Q: The target is a DUF218 domain-containing protein from Chryseobacterium: MKSIILILGAPNDVNGNLSITAIDRLNAAYELYQKDKKLSFLCSGGFGEHFNTSDLPHAHYVKQNLIKRGVFENDFLQHLITSNTVDDFRKATPVLEEANPEAVYVVTSDFHVTRAKMIFNIITEDRDINKKVTFIAAQSTHASDELKRLEEHENKAIKILIDNNYTLY

The starting design is a 65-residue minibinder: MSEKEKILKELRKILKSLEEIDDKAEKLYYETGDEFPKEFKKIFLALGKAISGVRKAIQIVKKID

Here is the predicted structure of the unmutated complex.
């Protein structure tokens, strides 16, 4: 059974130009693919007012970038149309369980990986798929002041999750 | 059951229904292909906003004593 790379969505502009965050994530995912061509991509990301207001899902632009780099069309699973990290894992989990891969690599940003792991563990507690997952922290190339703002945002979001006793809703 | 607990129960039912509808909309999107890209963008933006609103309402109600 093929292993799967799940790339979590990040912003793109109205013309579909991927943010630095999105590019950093897909670069890390592409490095994995170069090392093991037995991997399939599960690209996540649909639409959102602060995320993607273009006419195509965010995941479409990620896929097109990877195809231009030489990834084969047949190495992509159908995209997940999601608007946030909770939805990424809510929709990914049944797809991953049905595919029953050898391993799963969840690619997200180094500044986001802690919160992504927390959300994933809440959603997949006691599920066998949880044991197959490795998180890949894509190295961020943001300027240091922008990276600091991103890290501060993550810290605030993590505090909210902790204050809500690790409940999503 | 308190009024708080009744509201939470109903909000969670609504959230589950919205998530199911969002899943069905995604299925329809792939069944119709690229025929209606602007319409599906509007549908997913609207559903995402509705889901986010209900999730937020649940978190706020949970904090009422």
């Amino acid at each position: 059974m093929k292993s799967i790379i799940l790339i979590l969505g990040a912003p793109n502009d109205v013309n579909g130009n991927l943010s630095i965050t999105a590019i950093d994530r897909l670069n890390a995912a592409y490095e994995l693919y170069q090392k093991d061509k037995k991997l399939s991509f599960l690209c996540s990301g649909g639409f959102g007012e602060h995320f993607n207001t273009s006419d195509l899902p965010h995941a479409h632009y990620v896929k097109q970038n990877l195809i231009k780099r030489g990834v084969f069309e047949n190495d992509f699973l159908q995209h997940l149309i999601t608007s946030n990290t909770v939805d990424d894992f809510r929709k990914a989990t049944p797809v991953l369980e049905e595919a029953n891969p050898e391993a799963v690599y969840v690619v997200t940003s180094d500044f986001h990986v802690t919160r992504a792991k927390m959300i994933f563990n809440i959603i997949t507690e006691d599920r066998d798929i949880n044991k197959k997952v490795t998180f890949i922290a894509a190295q961020s190339t943001h300027a240091s002041d922008e990276l600091k703002r991103l890290e501060e945002h993550e810290n605030k979001a993590i505090k909210i999750l902790i204050d809500n006793n690790y409940t999503l809703y | 059951m308190s009024e708080k607990e009744k509201i939470l129960k109903e909000l969670r039912k609504i959230l589950k229904s919205l998530e199911e509808i969002d899943d069905k909309a995604e299925k329809l999107y792939y069944e119709t292909g690229d025929e209606f890209p602007k319409e599906f963008k509007k549908i997913f933006l609207a559903l995402g906003k509705a889901i986010s609103g209900v999730r937020k309402a649940i978190q706020i109600v949970k904090k009422i004593d």

How does it sit on the target?

A: It uses two helices. On the first, Glu19, Asp22, Asp23 and Glu26 face target Arg90 and Lys91, while Tyr29 and Tyr30 lie against target Ile81. On the second, Lys41, Phe44 and Leu45 gather around target Phe47, and Arg55 and Ile58 meet target Tyr169. All structures and outcomes here are computed, and none is measured. Each variant is compared with the template, the best design so far.

Q: What does Lys27Glu do? That first-helix lysine has no lasting contact with the target.

A: Predicted binding is essentially unchanged. The glutamate also stays out of the interface, which probably explains the tolerance, although binder Lys63 loses its hydrogen bond to target Asn164. The mutation is not kept.

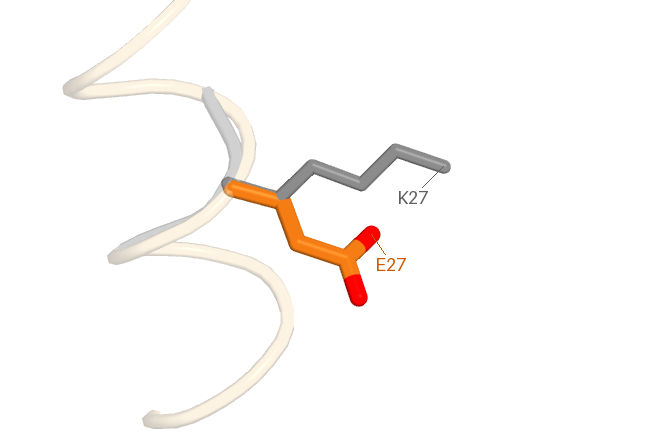
Lys27Glu, with the old side chain gray and the new one orange; target residues, blue in close-ups, are too distant to appear here. Throughout, dashed lines are the polar contacts of just the one model drawn; some don't hold up in repeat predictions, and the text doesn't count them.

Q: Binder Glu26 rests on target Ile81, hydrogen-bonds to its backbone and forms a salt bridge with target Lys91. What about Glu26Lys?

A: It is expected to hurt badly, and the binder can no longer be placed reliably. Reversing the charge probably turns attraction to Lys91 into repulsion.

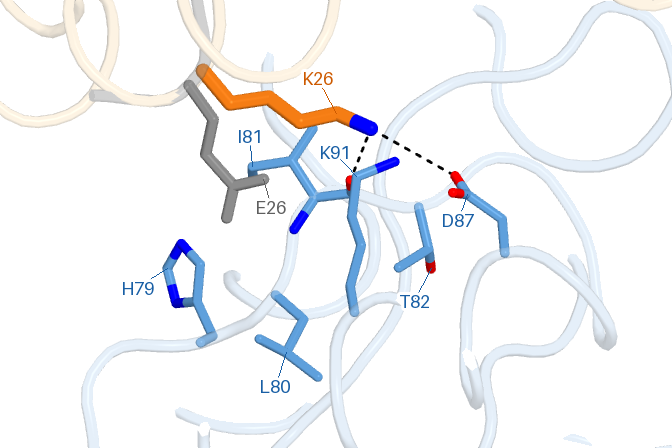
Glu26Lys beside target Ile81, Asp87 and Lys91.

Q: Suppose Glu26Gln comes with Gln59Arg, where the original glutamine hydrogen-bonds to target Asn164 and the Leu168 backbone?

A: The modelled interaction gets stronger, and this becomes the template. Gln26 keeps the Ile81 contacts and lies against Lys91 without a salt bridge, while Arg59 only grazes target Ile160 and Asn164. Among other losses, binder Arg55 gives up a salt bridge to target Asp87. These contacts don't explain the gain, and neither mutation can be credited alone.

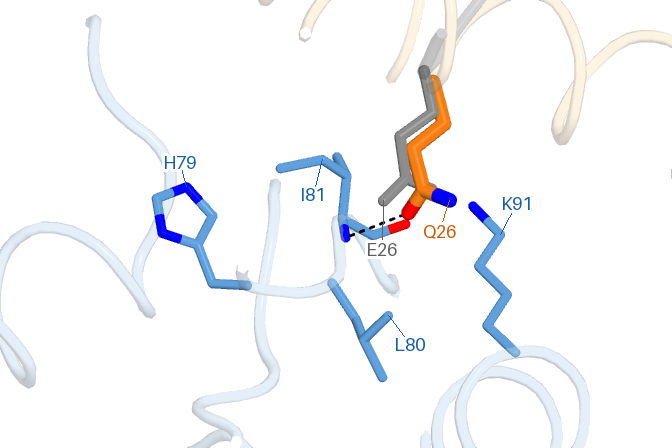
Glu26Gln with target His79, Leu80, Ile81 and Lys91.

Q: Binder Lys41 touches target Phe47, hydrogen-bonds to the Thr53 backbone and pairs with Asp55. How does Lys41Tyr fare?

A: It brings a large predicted loss. The ring contacts target Phe47, Leu56 and Pro57, but both polar links disappear. Extra packing apparently cannot replace a positive charge suited to this loop.

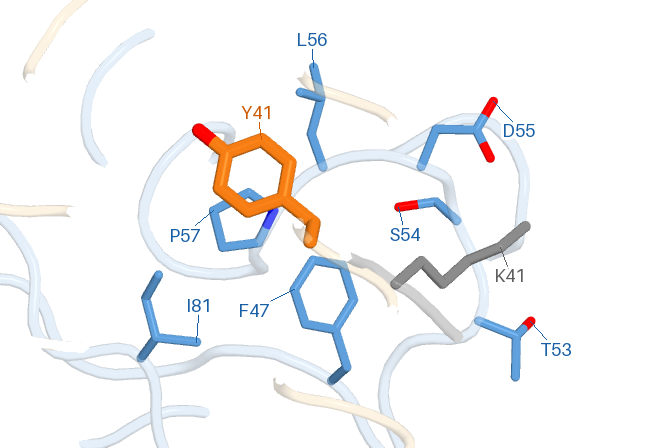
Lys41Tyr among target Phe47, Asp55, Leu56 and Pro57.

Q: And Lys41Trp together with Asp23Tyr, which replaces a salt-bridge partner of target Arg90?

A: The pair is computed to be highly unfavorable, with no dependable binding arrangement. Trading two charge pairs for bulky rings is a plausible cause, though their shares are unknown.

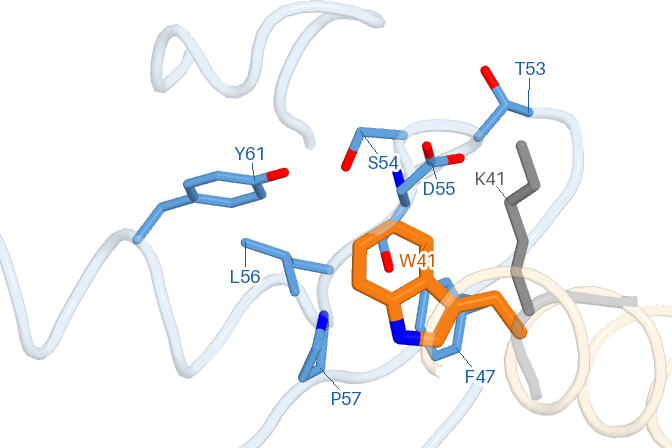
Lys41Trp, laid onto the earlier design's pose, near target Phe47, Thr53 and Asp55.

Q: On the second helix, Pro37 brushes target Asp55, and Leu45 sits against target Phe47 and Gly48. What follows from Pro37Tyr with Leu45Asp?

A: The modelled interaction gets much weaker. Tyr37 reaches target Asp55 and Leu56, but Asp45 scarcely meets Phe47, and binder Lys41 loses its hydrogen bond. A charge beside the aromatic ring may be costly, and replacing proline may also shift the helix.

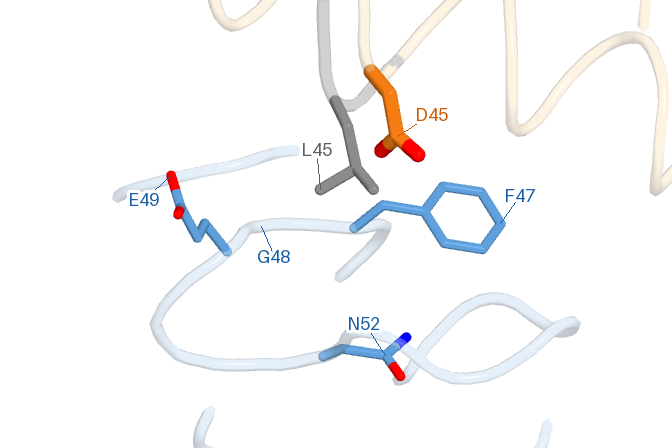
Leu45Asp facing target Phe47, Gly48 and Glu49.

Q: Binder Tyr30 contacts target Gln78 and hydrogen-bonds to the His79 backbone. Does Tyr30Phe matter?

A: The prediction hardly moves, so the template stays. Phenylalanine lacks the hydrogen bond but nestles against target Gln78, His79 and Ile81, which may compensate.

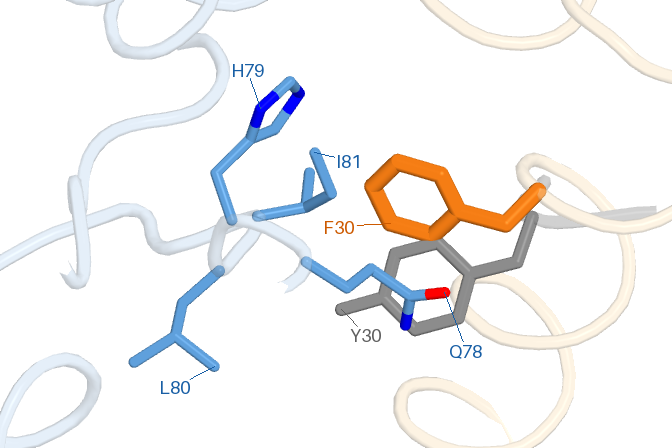
Tyr30Phe alongside target Gln78, His79 and Ile81.

Q: What of Leu45Met, at the position touching target Phe47 and Gly48?

A: It is computed to be neutral and is not carried forward. Methionine keeps both contacts and extends to target Glu49, suggesting that another nonpolar chain can do the same job.

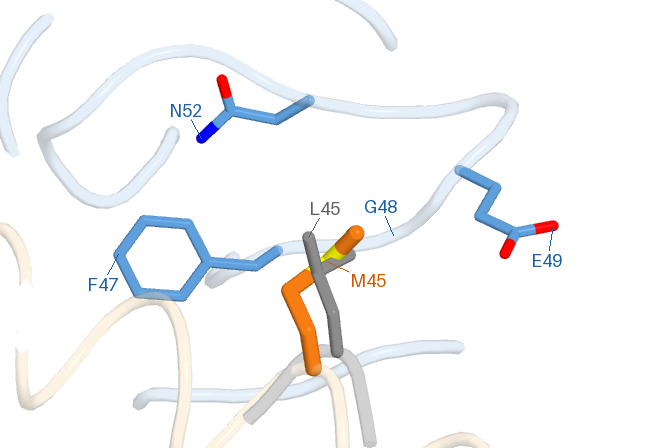
Leu45Met near target Phe47, Gly48 and Glu49.

Q: Binder Asp22 bridges to target Arg90 and Lys91, close to Asp87, and binder Tyr29 covers target Pro57 and Ile81. What happens with Asp22Thr plus Tyr29Asn?

A: They are expected to reduce affinity sharply, and no trustworthy placement emerges. The lost charge, the lost ring or both could be responsible.

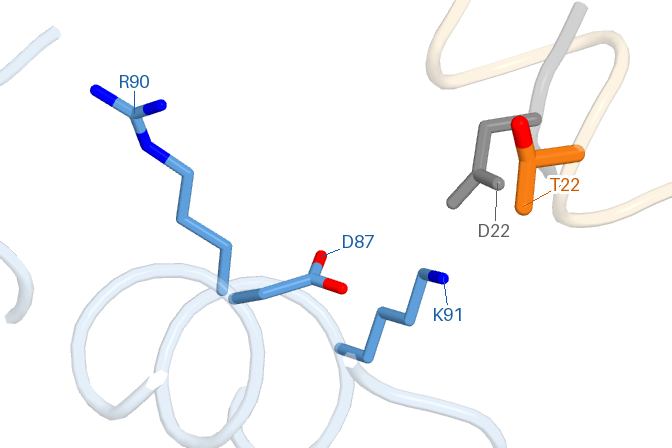
Asp22Thr with target Asp87, Arg90 and Lys91.

Q: Binder Arg55 leans on target Tyr169 and lies near target Arg90. What does Arg55Ala do?

A: It is expected to help, and this variant becomes the template. Alanine still touches Tyr169. The likely benefit is removing a positive charge beside Arg90, especially as the arginine no longer pairs with target Asp87 in the preceding template. Alanine also suits a helix.

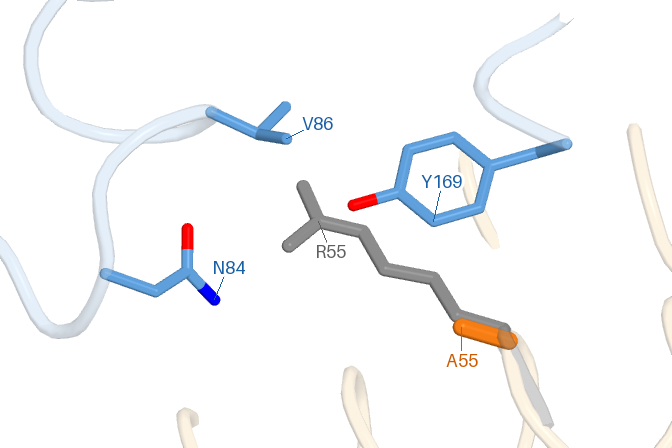
Arg55Ala near target Asn84, Val86 and Tyr169.

Q: How about Phe44Asn, where the binder's ring spans target Phe47 and Ile81?

A: That is a predicted loss. Asparagine retains only the Phe47 contact. Binder Phe40 now meets both target residues, but apparently cannot make up for a small polar group in this hydrophobic patch.

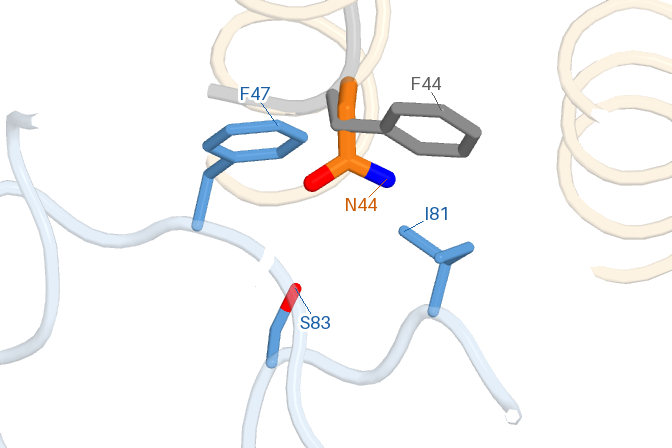
Phe44Asn facing target Phe47, Ile81 and Ser83.

Q: And Tyr29Met, replacing the ring that lies on target Pro57 and Ile81?

A: The modelled interaction gets weaker. Methionine holds Ile81 but misses Pro57, which binder Phe36 now touches. A broad ring probably spans the two target loops better than a flexible chain.

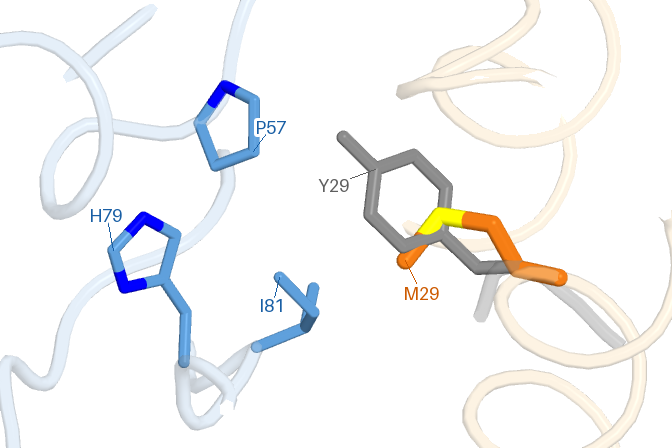
Tyr29Met beside target Pro57, His79 and Ile81.

Q: Binder Glu19 lies along target Arg90 and forms a salt bridge with it. What does Glu19Gln change?

A: Expected affinity stays level, and Glu19 is retained. Glutamine preserves the packing without the salt bridge, perhaps at little cost because binder Asp22 and Asp23 also pair with Arg90.

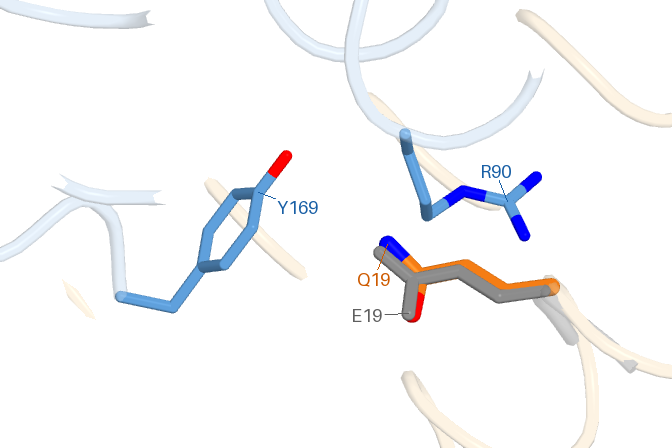
Glu19Gln with target Arg90 and Tyr169.

Q: What about Tyr30Glu, given the tyrosine's contacts with target Gln78 and the His79 backbone?

A: It is computed to be unfavorable. Glutamate touches Gln78 but loses the hydrogen bond. Since phenylalanine also lacks that bond and is tolerated, the missing ring or the added charge is the likelier cause.

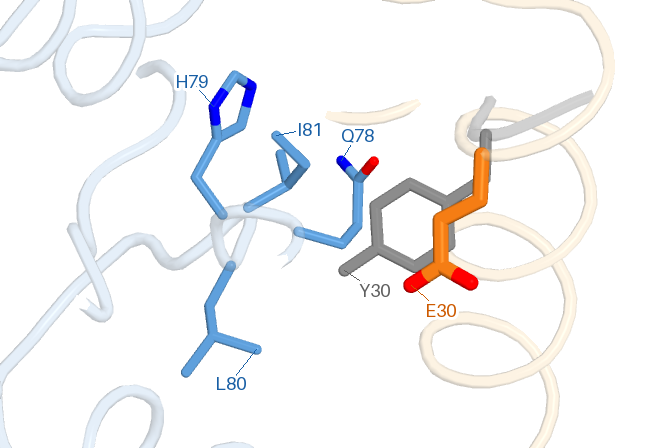
Tyr30Glu next to target Gln78, His79 and Ile81.

Q: Binder Lys41 still engages target Phe47, Thr53 and Asp55. How does Lys41Met compare?

A: It is expected to hurt. Methionine keeps the Phe47 contact but makes neither the hydrogen bond nor the salt bridge. Its shape resembles lysine's, so the result points to the charged tip, consistent with the aromatic replacements.

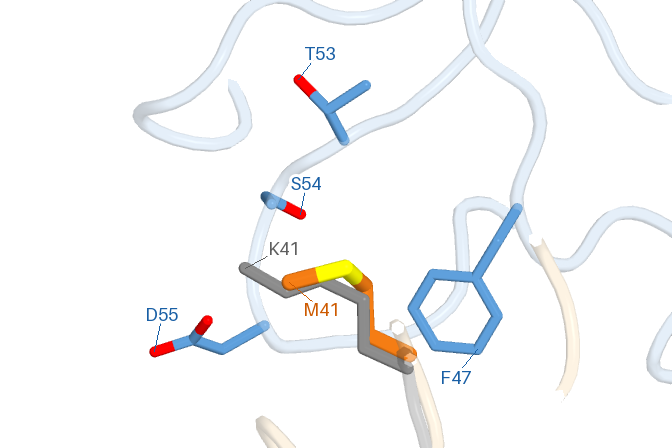
Lys41Met near target Phe47, Thr53 and Asp55.

Q: Binder Asp23 pairs with target Arg90, and binder Lys38 rests against target Asp55. What comes of Asp23Ala with Lys38Asn?

A: The predicted loss is large. Ala23 makes no lasting contact, Asn38 only skims Asp55, and binder Asp22 also loses its bridge to Arg90. A weakened charge network may be to blame, but the two mutations cannot be separated.

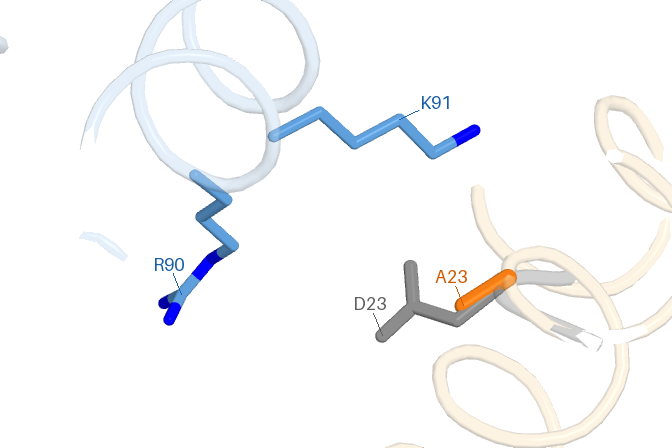
Asp23Ala opposite target Arg90 and Lys91.

Q: Binder Gln26 meets target Ile81 and Lys91, and binder Ala55 meets target Tyr169. What if Gln26Glu and Ala55Arg restore the starting residues?

A: Together they are expected to reduce affinity. Salt bridges to target Lys91 and Asp87 return, but so does the positive charge beside target Arg90. That repulsion may outweigh them, which fits the result for Arg55Ala alone.

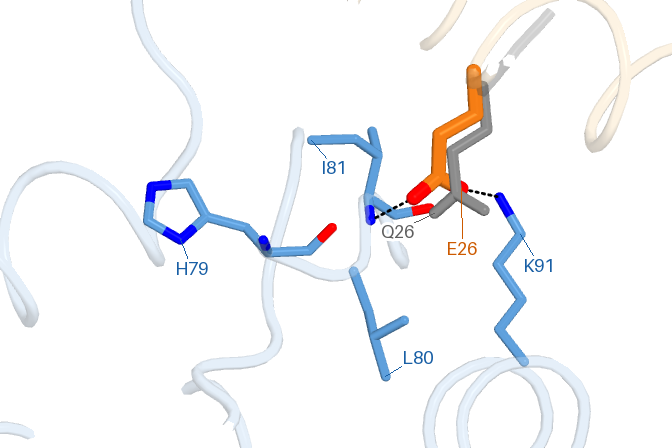
Gln26Glu among target Leu80, Ile81 and Lys91.

Q: How does Tyr30Phe behave on the Ala55 template, where the tyrosine still contacts target Gln78 and His79?

A: Again there is no appreciable predicted change, and tyrosine stays. The ring lies against target Gln78, His79 and Ile81, supporting the idea that the hydroxyl is dispensable.

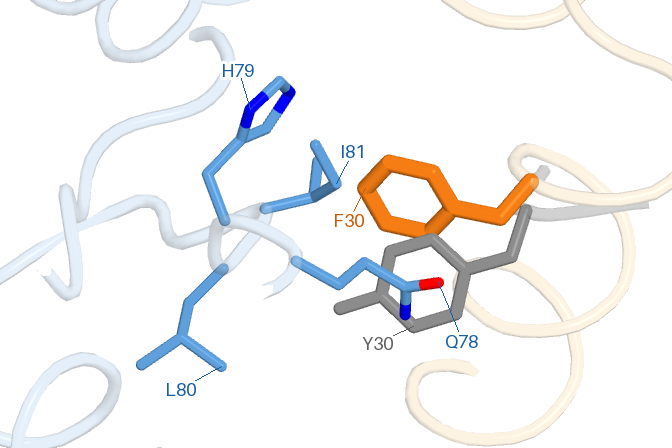
Tyr30Phe with target Gln78, His79, Leu80 and Ile81.

Q: What about Gln26Arg, at the contact with target Ile81 and Lys91, combined with Lys38Gly, at the contact with target Asp55?

A: This is computed to be strongly unfavorable, leaving the binder's position uncertain. Arginine may repel Lys91, as lysine seems to at this position, and glycine may loosen the second helix. Neither effect is isolated.

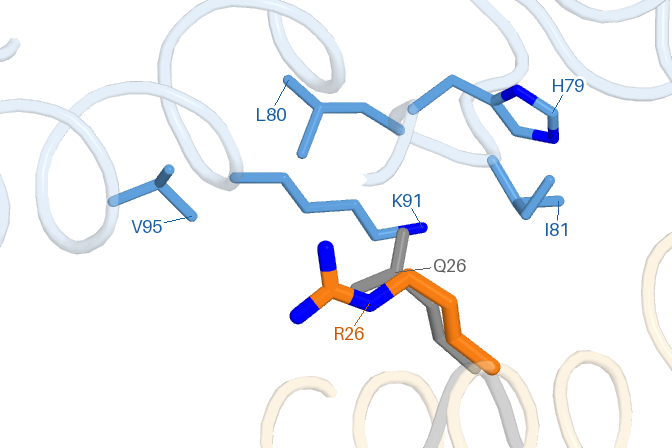
Gln26Arg near target Ile81, Lys91 and Val95.

Q: Which design comes out best overall?

A: The template carrying Glu26Gln, Arg55Ala and Gln59Arg, which together are expected to enhance affinity over the start. Its interface is modelled with confidence, and its sequence is: MSEKEKILKELRKILKSLEEIDDKAQKLYYETGDEFPKEFKKIFLALGKAISGVAKAIRIVKKID

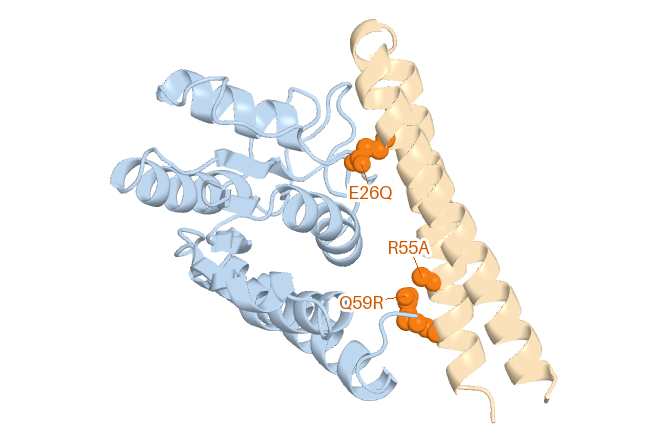
The final complex, with the target pale blue, the binder pale orange and the side chains that differ from the start as orange spheres.

Q: So what does this target want from a binder?

A: The predictions favor a hydrophobic center flanked by matched charges. Binder Phe44 and Tyr29 supply rings for the patch formed by target Phe47, Pro57 and Ile81. Binder position 30 accepts tyrosine or phenylalanine, and position 45 leucine or methionine. On one flank, binder Lys41 reaches target Asp55 and the Thr53 backbone. On the other, binder Asp22 and Asp23 face the target's basic Arg90 and Lys91 patch, though the evidence for them comes from paired mutations, and the charge at binder position 19 appears optional.

The best design also has glutamine at position 26, bonded to the target Ile81 backbone, and a small, uncharged residue at 55 against target Tyr169. The predictions argue against positive charges near target Arg90 and Lys91, against polar replacements in the hydrophobic center, and against trading the charged tip of binder Lys41 for more packing.